Designing a nanobody against an ANTAR domain-containing protein

The target is an ANTAR domain-containing protein, possibly just one domain of it. The site considered here is almost entirely helical and mixes polar, charged and hydrophobic side chains.

Target sequence: MMEQDYENWATTVAYSIVMHEGLDLALAAQNLDRCKTRNNRERLMEAIRTSLLEARSRNHMAAAQRL

The binder is a 126-residue nanobody that begins without a reliable pose on the target.

Starting nanobody: QVQLVESGGGSVQAGGSLRLSCAASGNTFAIAVVGWFRQAPGKEREGVAALRISLGKTYYADSVKGRFTVSLDNAKNTVYLQMNSLKPEDTALYYCAAITYVTRRSFLDPDSYGYWGQGTQVTVSA

In silico complex, binder last:
């Protein structure tokens, strides 16, 4: 019933991560800035990890609401 | 994808109150955090308040704790900032902003936010 909402959520979040965290990482690496590159890699990793956990939480709530 | 429009700014005497509104449109289901920021002339933009929507958890800068309250009207896709006991130092251009994913950065750090409104002016006279 809410499959399209999760698809839209996933697309929006993925786009945001790529356009903000991904580009910041790419720019830091392109500038050969080792400190920024390490920091921005950690930011990207955290954004992905928290989004995967949020996806699980949203799926759990949707399943509970179906019954 | 996400658009934000602030309203409710204006002029008020010290001790007065104002309520700002942040109307969200577009893919609002994807909004995880809404934050309020302000920028006075010659100063850097600073975080004022934030709301983690799924948890209902609120965050406030120390300078506004006890005076400002953030709230949400889901039916209107609108986040409010209630500002009480206003002081001249609260004078600034106020912005709402949104995050669609969470990182380790503070929700009061403007660098955490990817979507911004245009701002609404608040002026507090002595």
């Amino acid at each position: 019933m809410m499959e399209q909402d999760y698809e839209n959520w996933a697309t929006t979040v993925a786009y945001s991560i790529v356009m903000h965290e991904g580009l910041d990482l790419a720019l830091a690496a392109q500038n050969l800035d080792r400190c920024k590159t390490r920091n921005n890699r950690e930011r990207l990793m955290e954004a992905i990890r928290t989004s995967l956990l949020e996806a699980r939480s949203r799926n759990h709530m949707a399943a509970a609401q179906r019954l | 994808q996400v658009q934000l429009v602030e309203s409710g700014g204006g002029s008020v005497q010290a001790g007065g109150s104002l309520r700002l509104s942040c109307a969200a449109s577009g893919n609002t289901f994807a909004i995880a955090v809404v934050g309020w920021f302000r920028q006075a002339p010659g100063k850097e933009r600073e975080g004022v308040a934030a709301l983690r929507i799924s948890l209902g958890k609120t965050y406030y800068a120390d300078s506004v704790k006890g005076r400002f309250t953030v709230s949400l009207d889901n039916a209107k896709n609108t986040v409010y900032l209630q500002m009480n006991s206003l002081k001249p130092e609260d004078t600034a251009l106020y912005y709402c902003a949104a995050i669609t994913y969470v990182t380790r950065r503070s929700f009061l750090d403007p660098d955490s936010y990817g979507y911004w409104g245009q701002g609404t002016q608040v002026t507090v006279s002595a």

Residues are numbered sequentially along each chain, not by an antibody scheme, and CDR1 to CDR3 are the nanobody's binding loops. Each variant is compared with the parent, the best design so far. All structures and binding effects here are computed estimates that only experiments could confirm.

1. Does the Y101P variant hold onto the target as well as the parent? Prediction: no, it holds on less well. Proline removes an aromatic ring and a hydroxyl from CDR3 and constrains the backbone. Either could matter, but neither design has a dependable pose to show which. The starting design remains the parent.

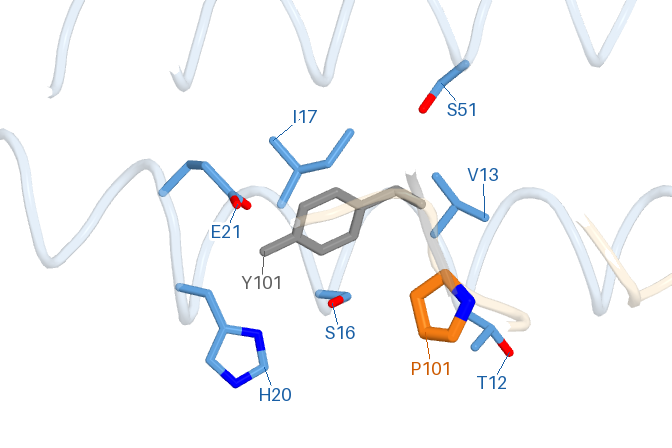
Y101P near target S16, I17 and E21, with the old side chain gray, the new one orange and target residues blue. Each close-up shows one of several predicted models, with close polar atoms joined by dashes; some don't hold up in repeat predictions, and the text doesn't count them.

2. Does binding go down after the F29Y mutation? Prediction: no, it stays about level. Tyrosine keeps this CDR1 position aromatic and adds only a hydroxyl. The binder's placement is still uncertain, and the mutation is dropped.

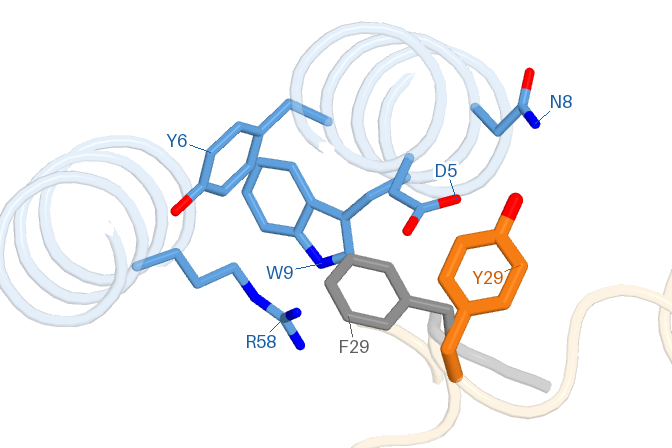
F29Y with target N8, W9 and R58.

3. Is R104D harmful or helpful for binding? Prediction: neither, apparently. Reversing this CDR3 charge is chemically drastic, but no trustworthy pose emerges, so there are no contacts to interpret. The parent keeps its arginine.

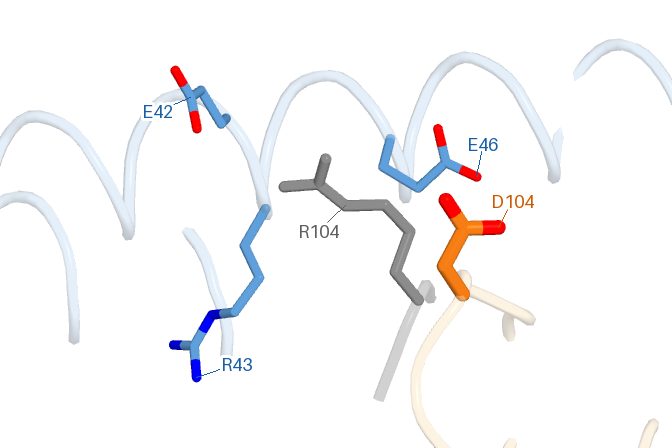
R104D with target E42, R43 and E46.

4. Suppose someone swaps in F29E/R52N/V102L. Would that be an upgrade for binding? Prediction: no, a downgrade. CDR1 trades a ring for an acid, CDR2 loses a positive charge, and CDR3 gains a longer hydrophobic side chain. With the pose unresolved and the mutations made together, none can be singled out, and all are discarded.

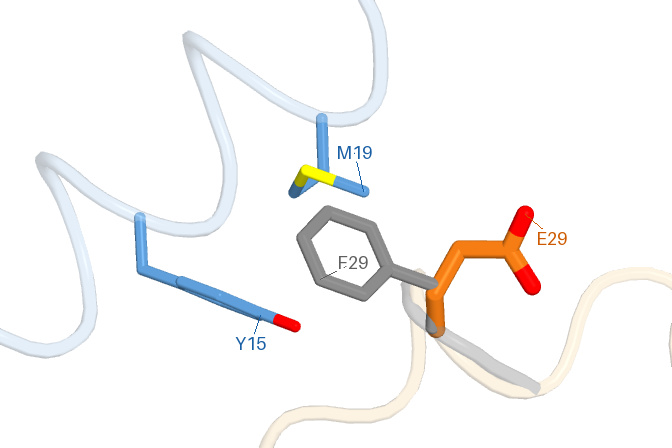
F29E with target Y15 and M19, the parent laid onto the variant's pose.

5. Does the N27S variant keep the parent's grip on the target? Prediction: yes, about as well. One small polar residue replaces another in CDR1, and the binder still has no settled position. N27 stays.

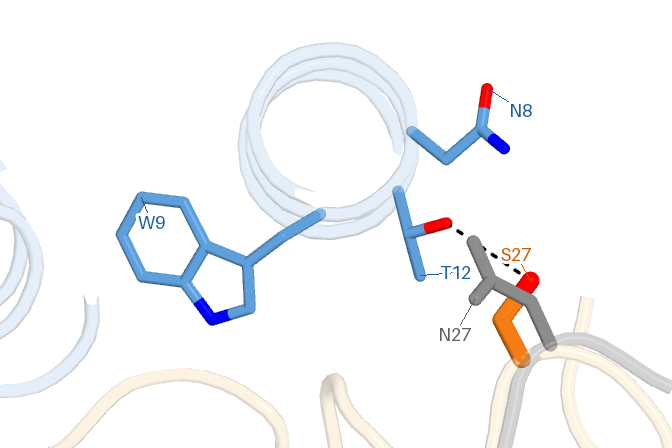
N27S with target N8, W9 and T12.

6. Does binding drop with V102A? Prediction: yes, it goes down. Alanine offers less hydrophobic surface in CDR3 than valine, a plausible cost, though neither design has reliable contacts to support that reading. The valine is retained.

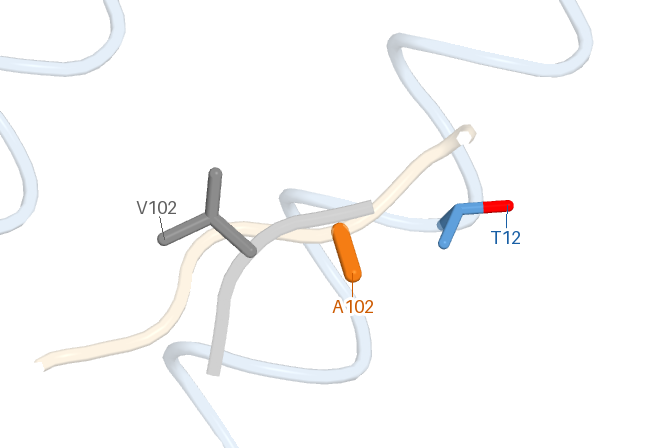
V102A with target T12, the parent laid onto the variant's pose.

7. Does Y101N help or harm binding? Prediction: it appears harmful. Asparagine can hydrogen bond but lacks tyrosine's reach and broad ring. The pose remains uncertain, yet losses with both proline and asparagine suggest that the tyrosine side chain is useful, and it stays.

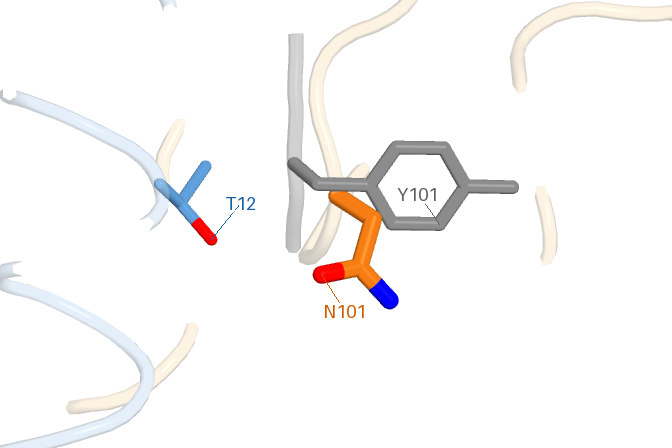
Y101N with target T12, the parent laid onto the variant's pose.

8. Would swapping in T100N/T103G/R104N be an upgrade? Prediction: yes, a large one. A confident pose appears where there was none. In CDR3, N100 hydrogen bonds to and rests against target S16, the G103 backbone hydrogen bonds to target T50, and N104 lies against target R43 and E46. Glycine may let the loop approach the helix closely, while the neutral amides suit polar neighbors, but no mutation can take the credit alone. This variant becomes the parent.

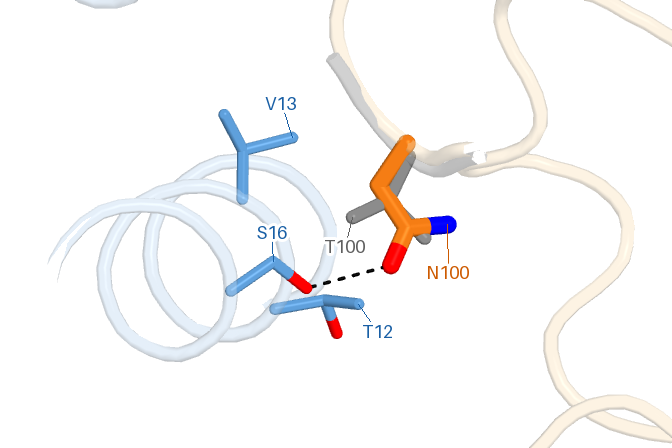
T100N with target T12, V13 and S16.

9. Does the G103E variant hold on as well as the new parent? Prediction: no, far less well. The parent's backbone hydrogen bond to target T50 gives way to a complex with no reliable pose. Glutamate may be too bulky here, or the loop may need glycine's flexibility, and nearby target acids could add repulsion. G103 stays.

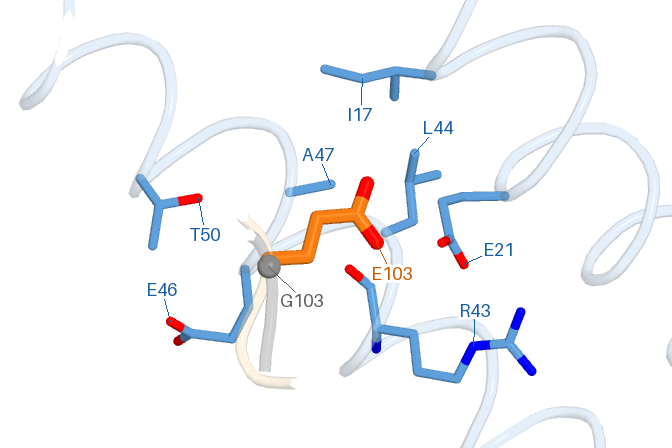
G103E with target E21, E46, A47 and T50, the variant laid onto the parent's pose.

10. After A30V, does binding go down? Prediction: yes, it does. In CDR1, alanine sits against target T12, while valine also reaches target W9. Binder F29 loses target N8 and gains contact with target R58, and the binder's I31 backbone forms a hydrogen bond to R58. The new contacts don't explain the loss, though the branched side chain may push the loop out of a better fit. A30 is kept.

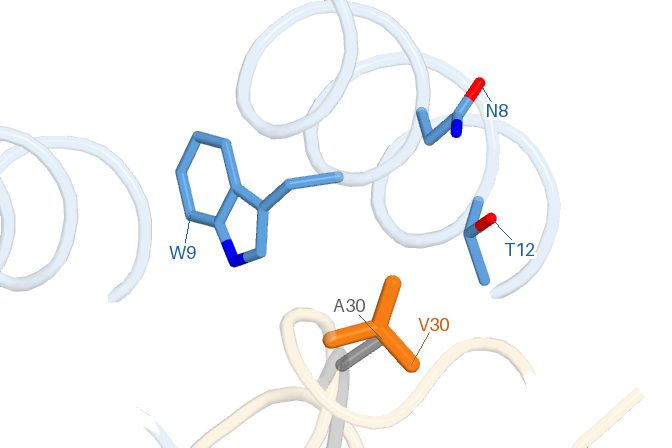
A30V with target N8, W9 and T12.

11. On the current parent, is F29Y harmful or helpful? Prediction: neither, apparently. Phenylalanine nestles against target N8 and W9, with a backbone hydrogen bond to target R58. Tyrosine keeps W9 and that bond but exchanges N8 for target M1, while binder Y115 gains a hydrogen bond to target S16. Either ring seems to serve, and F29 stays.

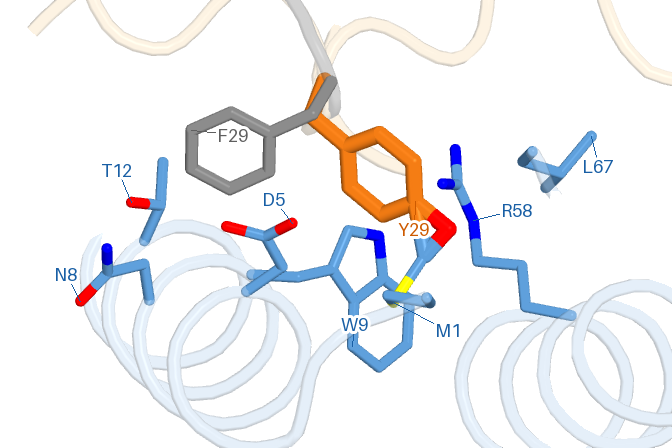
F29Y with target M1, N8, W9 and R58.

12. Suppose S112R goes in. Is that an upgrade for binding? Prediction: yes, an upgrade. This CDR3 serine has no consistent target contact, and arginine only grazes target H20. So light a touch hardly explains the gain. A positive charge may suit a target surface that includes E21, but that is an inference. R112 joins the parent.

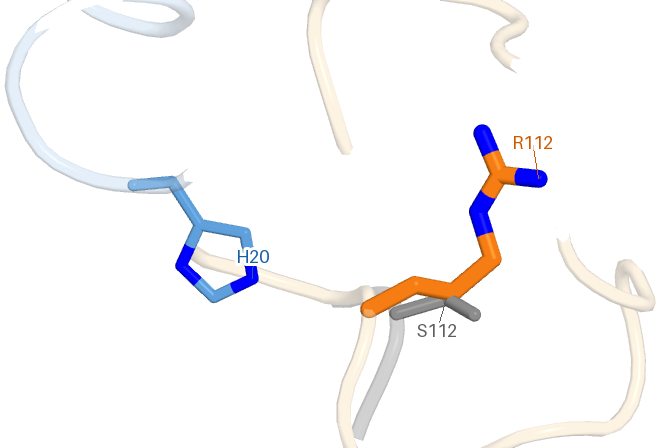
S112R with target H20.

13. Does the N27P/F29W/Y115F variant hold on as well as the parent? Prediction: yes, about as well. P27 merely brushes target T12, where asparagine made a hydrogen bond. W29 keeps target N8 and W9 and adds T12, but loses the backbone hydrogen bond to target R58. Position 115 skims target S16 with either ring, and binder N100 gains packing against S16. Added packing may offset the lost bonds, though the individual effects can't be separated. The parent is unchanged.

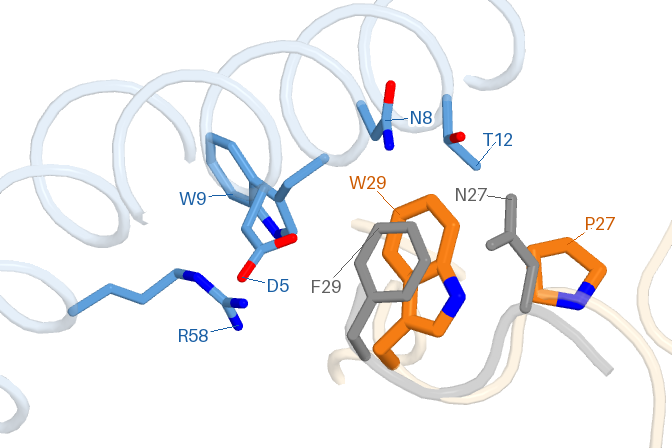
F29W and N27P with target N8, W9, T12 and R58.

14. Does I53V weaken binding? Prediction: no, it stays roughly level. Neither side chain at this CDR2 position makes lasting contact with the target, so removing a methyl group probably changes little at the interface. I53 remains.

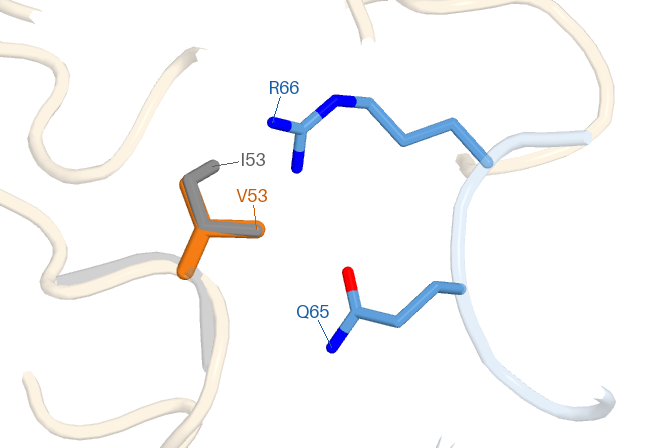
I53V with target Q65 and R66.

15. Is G103Y helpful or harmful? Prediction: very harmful, apparently. The confident pose disappears, and with it the modelled backbone hydrogen bond to target T50. Since neutral tyrosine fares as poorly as glutamate, a need for space or backbone flexibility is a likelier explanation than charge alone. Glycine is kept.

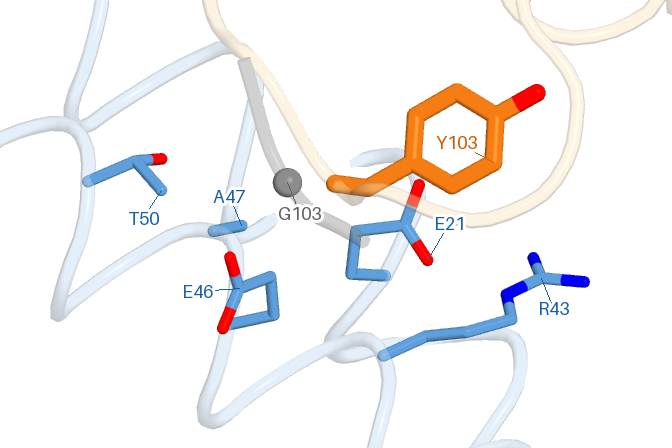
G103Y with target R43, E46, A47 and T50.

16. Would swapping in I99V be an upgrade? Prediction: yes, it would. Neither residue touches the target steadily, so contacts don't account for the gain. The smaller side chain may help CDR3 settle into shape just ahead of N100 and Y101. V99 is carried forward.

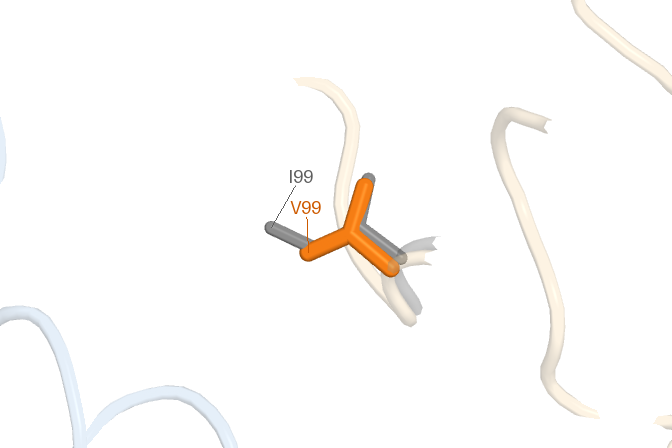
I99V, with no target residue close enough to draw.

The best design overall carries I99V/T100N/T103G/R104N/S112R. It has a confident modelled interface and is predicted to bind far better than the start.

Final nanobody: QVQLVESGGGSVQAGGSLRLSCAASGNTFAIAVVGWFRQAPGKEREGVAALRISLGKTYYADSVKGRFTVSLDNAKNTVYLQMNSLKPEDTALYYCAAVNYVGNRSFLDPDRYGYWGQGTQVTVSA

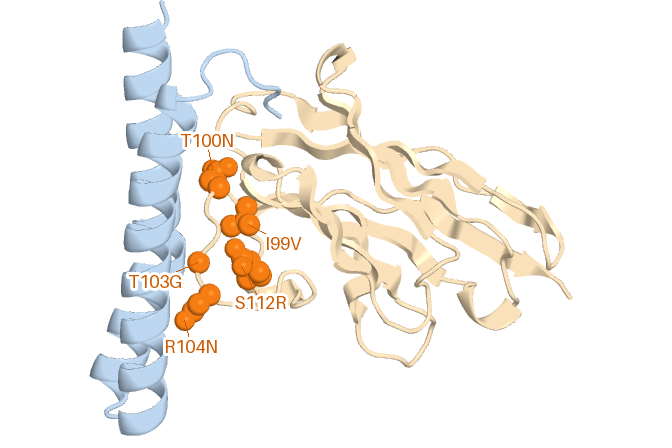
The final complex, with the target pale blue, the binder pale orange and side chains that differ from the start as orange spheres.

So what does this target want? The predictions favor a CDR3 that lies close against its helices. The binder's N100 amide hydrogen bonds to target S16. Y101 spreads across target S16, I17, E21 and A47 and hydrogen bonds to E21, which suits a ring with a polar tip. Hydrophobic V102 rests on target T50, the G103 backbone hydrogen bonds to that same threonine, and neutral N104 meets target E46. Binder R105 lies against target R43 despite their like charges, a pairing no variant tests. Around this core, valine at 99 and arginine at 112 are favored, though contacts explain neither well.

The other loops add support. In CDR1, the predictions favor an aromatic ring at 29 against target W9 and a small alanine at 30 against target T12. Binder N27 hydrogen bonds to T12 but appears replaceable, and S54 in CDR2 hydrogen bonds to target E54.

Above all, the predictions argue against a bulky side chain at binder position 103. They also disfavor valine at 30 and, judging from variants of the starting design, replacing Y101 with proline or asparagine or trimming V102 to alanine.